The starting design was an 81-residue helical minibinder, set against a four helix bundle protein from Bacteria candidate phyla, or possibly one domain of it.

Target: MRIKTFQDIYTWKKGYKLTLKIYEATKNFPKSEAFGLKSQLRRAAVSCISNIAEGFKRLGAKDSLHFYNYSQASLEEIKCQAMPARDLNYFDQPNWEAIEQLADEAGKTLHGWIKSQKYL

Starting binder: MSELEKLKIEMFSTMASYLKKLDDLEEAGESEDNEKELKKVKKKEKKHKKEFNEMFKEIEENEGEPGFEEKLAKILRKVLQ

A model of the two together, with the target as the first chain:
């Protein structure tokens, strides 16, 4: 499978798409979660795409990898925080499934990008 | 770093910053000043999101064609004005 010329844009887009879904799905979380799960999910999502962009900005592959690893950690945080939100019924089933699918796609795409950027 | 690479990074950073600003304003609570700023940031975020979607459509349809990199740079310059 060939790496596409604009794979950096596709990688960031997957994280951005997840982020937009999280903003949409958390819009009607109860006020009690304004500084709890709502804030935590949104901040982790923004952290993910911010760190991908920061990785693109860095000049050394080792330095860039540091930021991509932070993005991977943010994706895991999203998955972890989304579970309580689902169990407390803040997400309906379609929103939970969409978030799970989008987080998986973002993670796979980021992993593929990191693999393509490793240098000996 | 090429101009196109710099433009892409600036676009990504700008979009992320609007979302962060929305979060900060919502967490600061309601006030007349916060509502004005929130409305302004939402308008800019909506505009840039629309332009991003159009950009991604252009990439999907035209990636690999001659001159596409310059076309993309032109789009990004316009978005980032």
């Amino acid at each position: 499978m060939r790496i596409k010329t604009f794979q950096d844009i596709y990688t960031w887009k997957k994280g951005y798409k997840l982020t937009l879904k999280i903003y949409e799905a958390t819009k009607n979380f109860p006020k009690s979660e304004a500084f709890g799960l709502k804030s935590q999910l949104r901040r982790a999502a923004v952290s993910c795409i911010s760190n991908i962009a920061e990785g693109f900005k860095r000049l050394g592959a080792k330095d860039s990898l540091h930021f991509y690893n932070y993005s991977q950690a943010s994706l895991e945080e999203i998955k972890c925080q989304a579970m309580p939100a689902r169990d407390l019924n803040y997400f309906d089933q379609p929103n939970w499934e969409a978030i799970e699918q989008l987080a998986d796609e973002a993670g796979k795409t980021l992993h593929g990008w990191i693999k393509s950027q490793k240098y000996l | 770093m090429s101009e196109l690479e710099k433009l892409k990074i600036e676009m990504f950073s700008t979009m992320a910053s609007y979302l962060k600003k929305l979060d900060d304003l919502e967490e600061a609570g309601e006030s007349e000043d916060n509502e004005k700023e929130l409305k302004k940031v939402k308008k800019k975020e909506k505009k840039h999101k629309k332009e991003f979607n159009e950009m991604f459509k252009e990439i999907e349809e035209n990636e690999g064609e001659p001159g596409f990199e310059e076309k993309l740079a032109k789009i990004l310059r316009k978005v980032l004005q």

All structures and rankings here came from computation, with nothing measured experimentally.

The binder's first helix lay along the target, with Phe12 among target Ile9, Trp12, Ala53 and Phe56. Farther along, binder Asp23, Glu26 and Glu27 formed salt bridges with target Arg42 and Arg43. The second helix covered a stretch from target Phe6 to Leu20, and the third also leaned on Phe6. Each round edited the best design so far, called the incumbent, and was compared with it.

Round 1 tried Ile59→Trp, in the second helix, and it ranked far worse. The isoleucine had nestled against target Phe6, Ile9 and Tyr10, whereas the variant could not be placed reliably. An indole ring was probably too bulky for that nook.

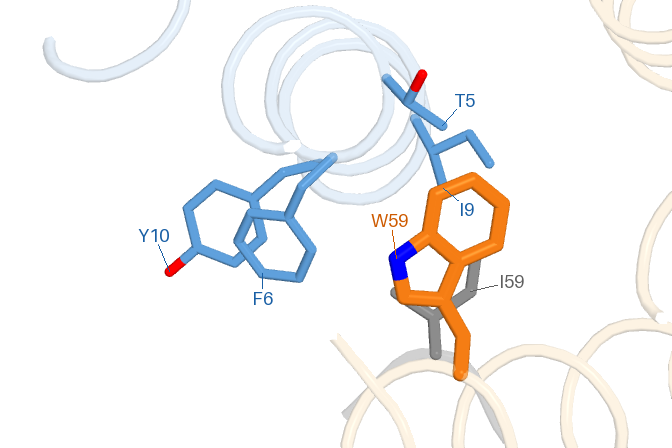
Ile59→Trp beside target Phe6, Ile9 and Tyr10, with the old side chain gray, the new one orange and target residues blue. Each close-up shows one of several predicted models, with close polar atoms joined by dashes; the text goes by what most predictions agree on, which may be fewer bonds.

Met15→Ile, in the first helix, also ranked far worse in round 2. Methionine had lain against target Trp12 and Tyr16, and without it the binding mode became uncertain. Isoleucine branches right next to the backbone, which may have crowded rings that a flexible chain could bend around.

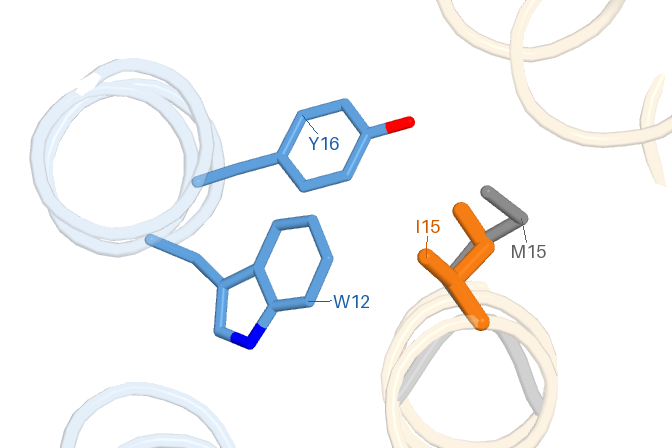
Met15→Ile next to target Trp12 and Tyr16.

Round 3 made Leu4→Lys, near the start of the first helix, for a far worse ranking. Leucine had only grazed target Phe6, yet the variant had no dependable placement. So light a contact hardly explained the drop.

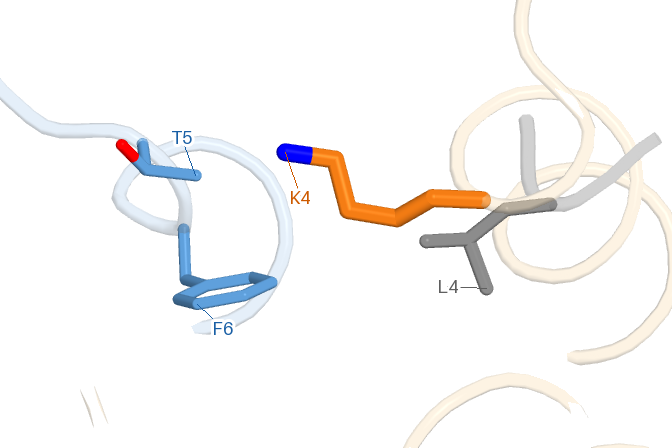
Leu4→Lys near target Thr5 and Phe6.

Round 4 combined Asp23→Glu, Glu60→Leu and Leu72→Tyr, one in each helix, and ranked far worse. Asp23 had hydrogen-bonded to target Tyr23 and paired with Arg42. Glu60 had skimmed target Tyr10 and Lys13, and Leu72 had rested on target Phe6. No trustworthy complex emerged. A longer acid might have upset the polar geometry, but any of the edits could have been responsible.

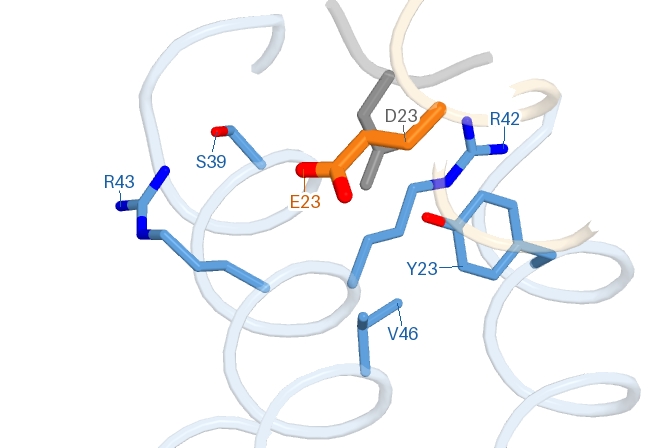
Asp23→Glu among target Tyr23, Arg42 and Arg43.

In round 5, Glu26→Arg and Glu27→Leu in the first helix, with Glu69→Tyr in the third, ranked far worse. Glu26 had paired with target Arg42, Glu27 had engaged target Phe35, Ser39 and Arg43, and Glu69 had touched target Phe6. The variant's position was unresolved. Removing acids and adding a positive charge opposite arginines was a plausible cause, though no edit was tested alone.

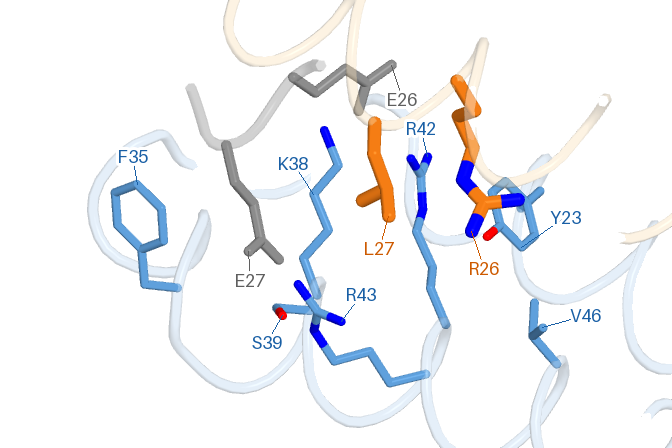
Glu26→Arg and Glu27→Leu near target Phe35, Arg42 and Arg43, with the variant laid onto the earlier design's pose.

A far worse ranking followed Glu60→Arg in round 6. The glutamate had sat at the fringe of target Tyr10 and Lys13, and the variant docked without certainty. Arginine may have been repelled by that lysine.

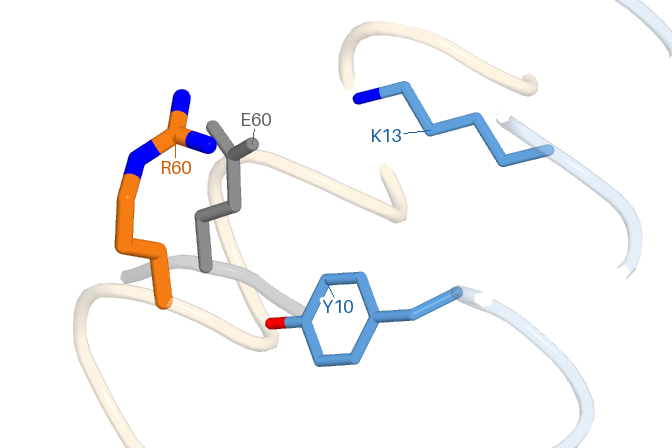
Glu60→Arg near target Tyr10 and Lys13.

Round 7 tested Leu4→Ile, which ranked worse. The faint contact with target Phe6 gave way to nothing persistent. Leucine favors helices more than either isoleucine or lysine does, so its role may have been partly to support the binder's own structure.

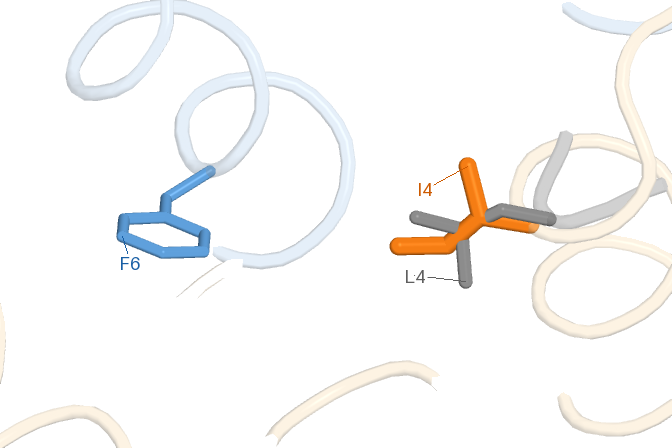
Leu4→Ile near target Phe6.

With Glu45→Arg in the second helix, round 8 ranked far worse. Glutamate had brushed target Tyr16 and Leu20, and the arginine variant found no convincing fit. A long, positive side chain perhaps suited neither this nonpolar patch nor the binder's nearby lysines.

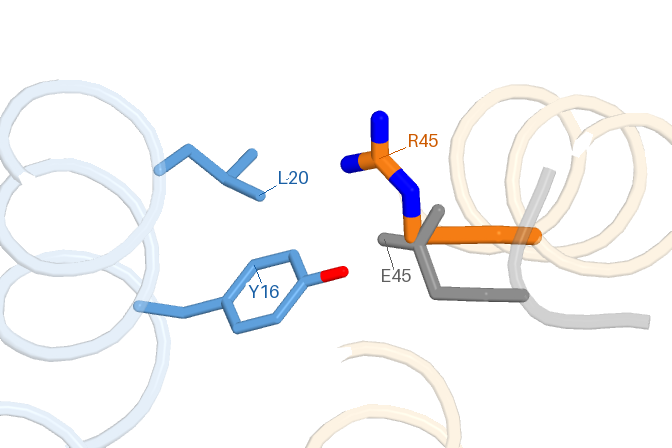
Glu45→Arg beside target Tyr16 and Leu20.

Round 9 brought Phe56→His, also in the second helix, and ranked far worse. The phenyl ring had lain against target Lys13, but histidine left the complex poorly defined. Its smaller, more polar ring was likely a poor cover for the lysine's hydrocarbon stem.

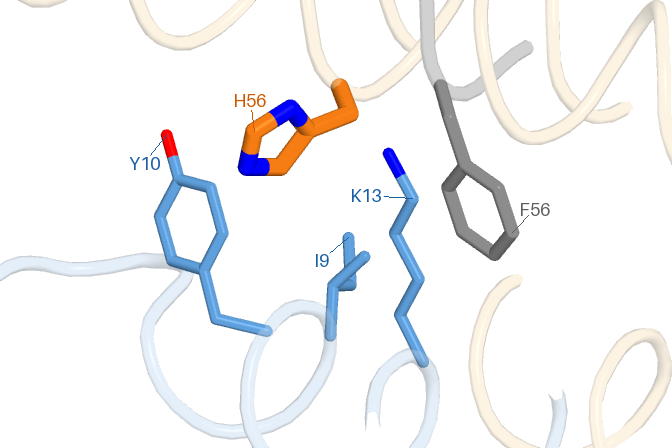
Phe56→His near target Ile9, Tyr10 and Lys13.

Phe56→Tyr, in round 10, ranked about level with the incumbent. Tyrosine kept target Lys13 and added Ile9 and Tyr10, while binder Met55 also reached target Ile9. A six-membered aromatic ring seemed to be what mattered, and the added contacts brought no clear gain. The starting design remained the incumbent.

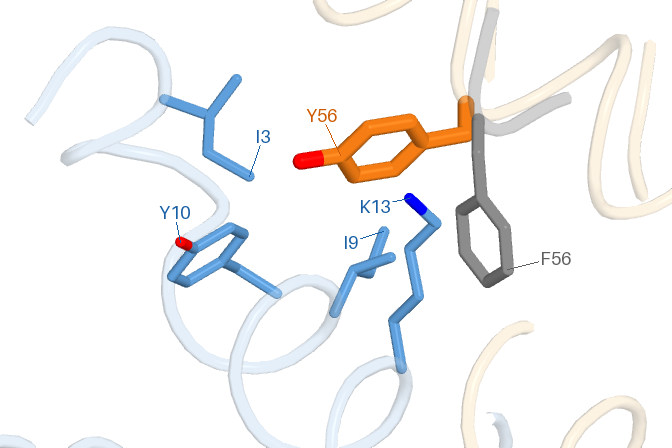
Phe56→Tyr among target Ile9, Tyr10 and Lys13.

Round 11 introduced Glu5→Asn in the first helix and ranked worse. Glutamate had stood near the like charge of target Asp8, which asparagine only grazed. Binder Glu63 gained target Thr5, while binder Asp23 lost its close packing with target Arg42. Asparagine's poor helix propensity may have outweighed any relief from repulsion.

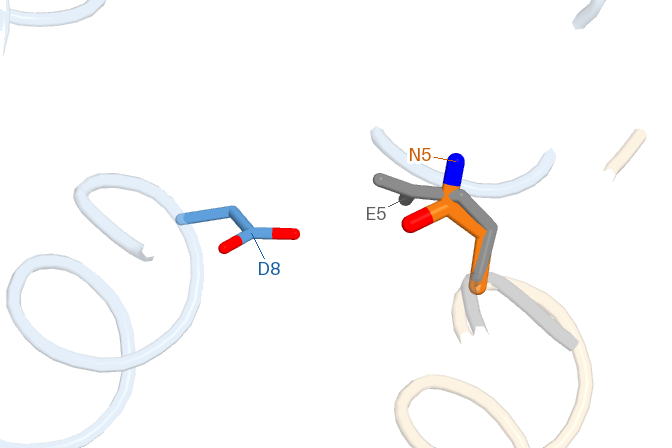
Glu5→Asn near target Asp8.

Leu19→Ala, Phe52→Leu and Leu72→Ile, spread over the three helices, together ranked far worse in round 12. Leu19 had met target Tyr23 and Val46, Phe52 target Trp12 and Tyr16, and Leu72 target Phe6. The variant could not be positioned with confidence. Shrinking or reshaping these side chains probably loosened the hydrophobic fit, though their individual shares were unknown.

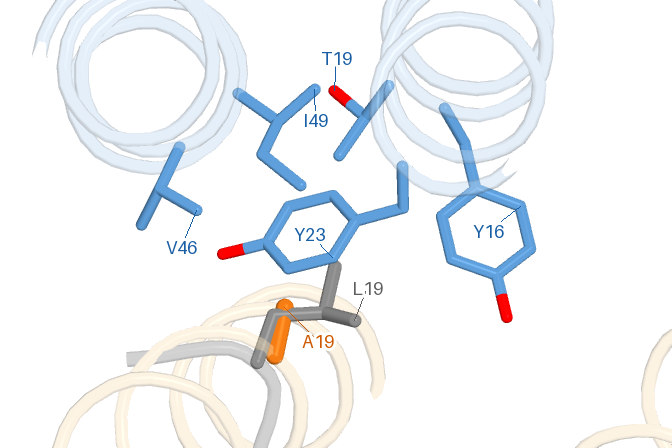
Leu19→Ala near target Tyr23, Val46 and Ile49.

Round 13 tried Phe12→Tyr, which ranked better and became the incumbent. Tyrosine touched the same target residues as phenylalanine: Ile9, Trp12, Ala53 and Phe56. The hydroxyl may have improved the fit at the pocket's rim, but the contacts did not reveal the reason.

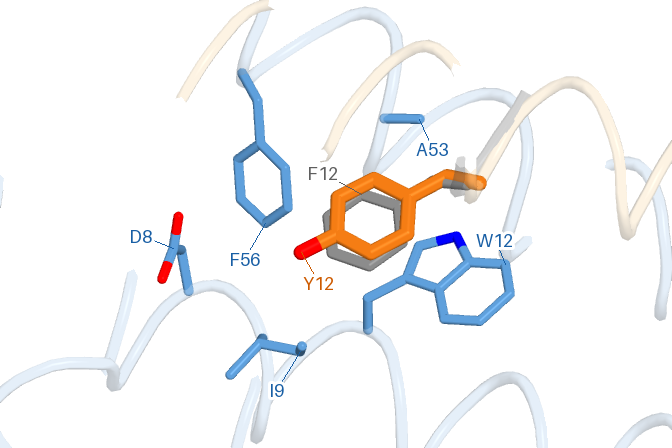
Phe12→Tyr among target Ile9, Trp12, Ala53 and Phe56.

Made on this new background, Lys49→Asn in the second helix ranked worse in round 14. Lysine had rested against target Leu20, whereas asparagine merely skimmed Leu20 and Tyr16. The lysine's long hydrocarbon stem had presumably supplied packing that a short amide could not.

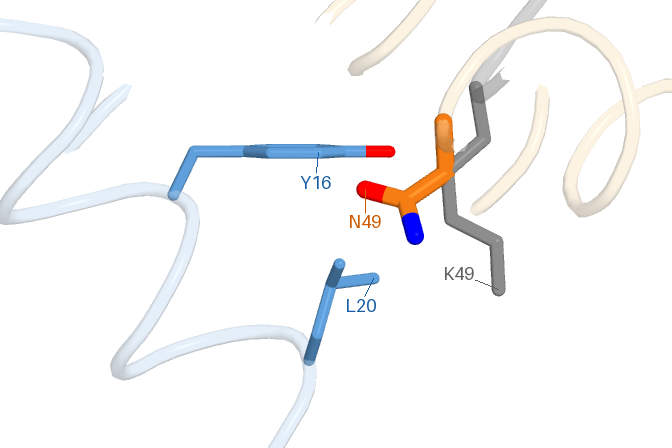
Lys49→Asn beside target Tyr16 and Leu20.

Round 15 joined Met15→Ala, Lys49→Asn and Ile59→Trp, and the set ranked far worse. Alanine still met target Trp12 and Tyr16, but asparagine left target Leu20 to graze Lys13, and tryptophan kept target Phe6 while losing Ile9 and Tyr10. Binder Leu19 gained target Thr19, but binder Met1 lost target Lys57, and binder Glu63 lost target Phe6 and its hydrogen bond to Tyr10. The asparagine and tryptophan edits had each ranked worse alone, so the alanine could not fairly be blamed.

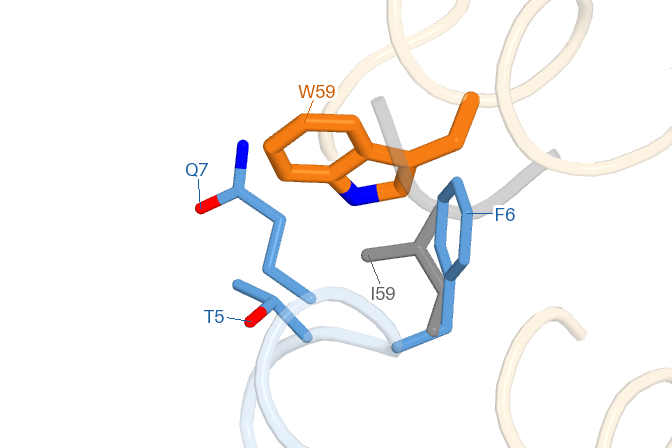
Ile59→Trp near target Thr5, Phe6 and Gln7, with the old binder laid onto the new pose.

Round 16 put Met1→Asp at the binder's tip and ranked worse. Methionine had leaned on target Lys57, and aspartate made no lasting contact despite its complementary charge. It may have been too short, or too exposed to water, to form a useful pair.

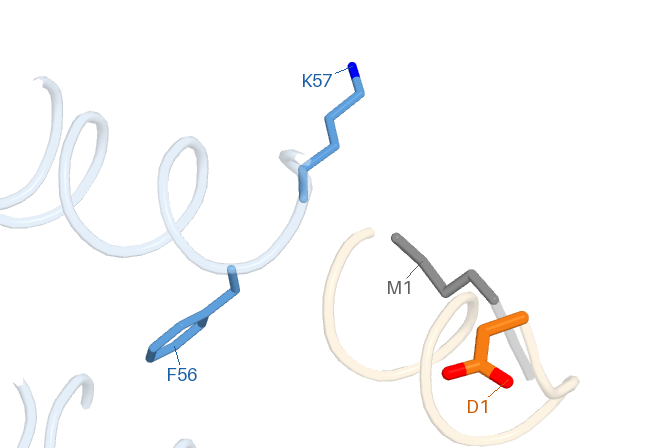
Met1→Asp near target Phe56 and Lys57.

Tyr12→Leu ranked far worse in round 17. Leucine held on to target Trp12 and Phe56 but let go of Ile9 and Ala53, and binder Glu63 lost its hydrogen bond to target Tyr10. Compared with either aromatic residue, leucine apparently underfilled the pocket.

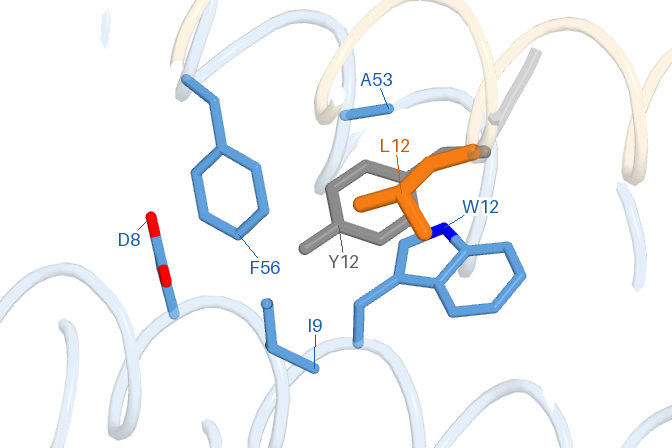
Tyr12→Leu among target Ile9, Trp12, Ala53 and Phe56.

Round 18 combined Met15→Ala with Asp33→Glu and Glu45→Ile in the second helix; it ranked far better and became the incumbent. Alanine retained target Trp12 but not Tyr16, position 33 stayed clear of the target, and isoleucine lightly touched target Leu20 while leaving Tyr16. Binder Met11 and Phe56 now reached target Trp12, and binder Leu22 reached target Tyr23, although binder Met1 lost target Lys57. A small residue at 15 may have let the helices settle closer, and isoleucine may have suited the nonpolar surroundings, but no edit could be credited individually.

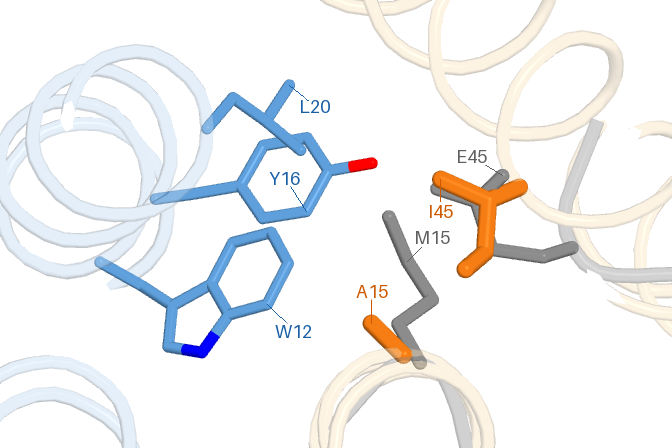
Met15→Ala and Glu45→Ile near target Trp12, Tyr16 and Leu20.

That design was the best overall, carrying Phe12→Tyr, Met15→Ala, Asp33→Glu and Glu45→Ile. It ranked far better than the start, and its interface was predicted with confidence.

Final binder: MSELEKLKIEMYSTAASYLKKLDDLEEAGESEENEKELKKVKKKIKKHKKEFNEMFKEIEENEGEPGFEEKLAKILRKVLQ

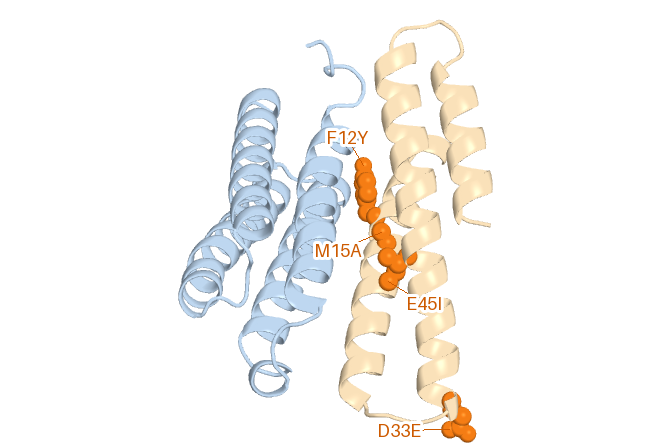
The whole final complex, with the target pale blue, the binder pale orange and side chains that differ from the start as orange spheres.

The predictions favored a closely fitted hydrophobic center around target Trp12. They preferred an aromatic residue at binder position 12, ideally tyrosine, phenylalanine or tyrosine at 56, and isoleucine over tryptophan at 59, facing target Phe6, Ile9 and Tyr10. Binder Leu19, Phe52 and Leu72 completed the packing, although they were only changed in groups. Alanine at 15 and isoleucine at 45 were favored as part of a combination, and lysine's long stem at 49 appeared to suit target Leu20.

Opposite target Arg42 and Arg43, the best models kept acids at binder positions 23, 26 and 27, again on evidence from grouped edits. Among the other binder positions, the predictions disfavored leucine at 12, isoleucine at 15, histidine at 56, arginine at 45 or 60, and short polar residues at 1, 5 or 49. They also favored keeping Leu4, even though it lay at the very edge of the interface.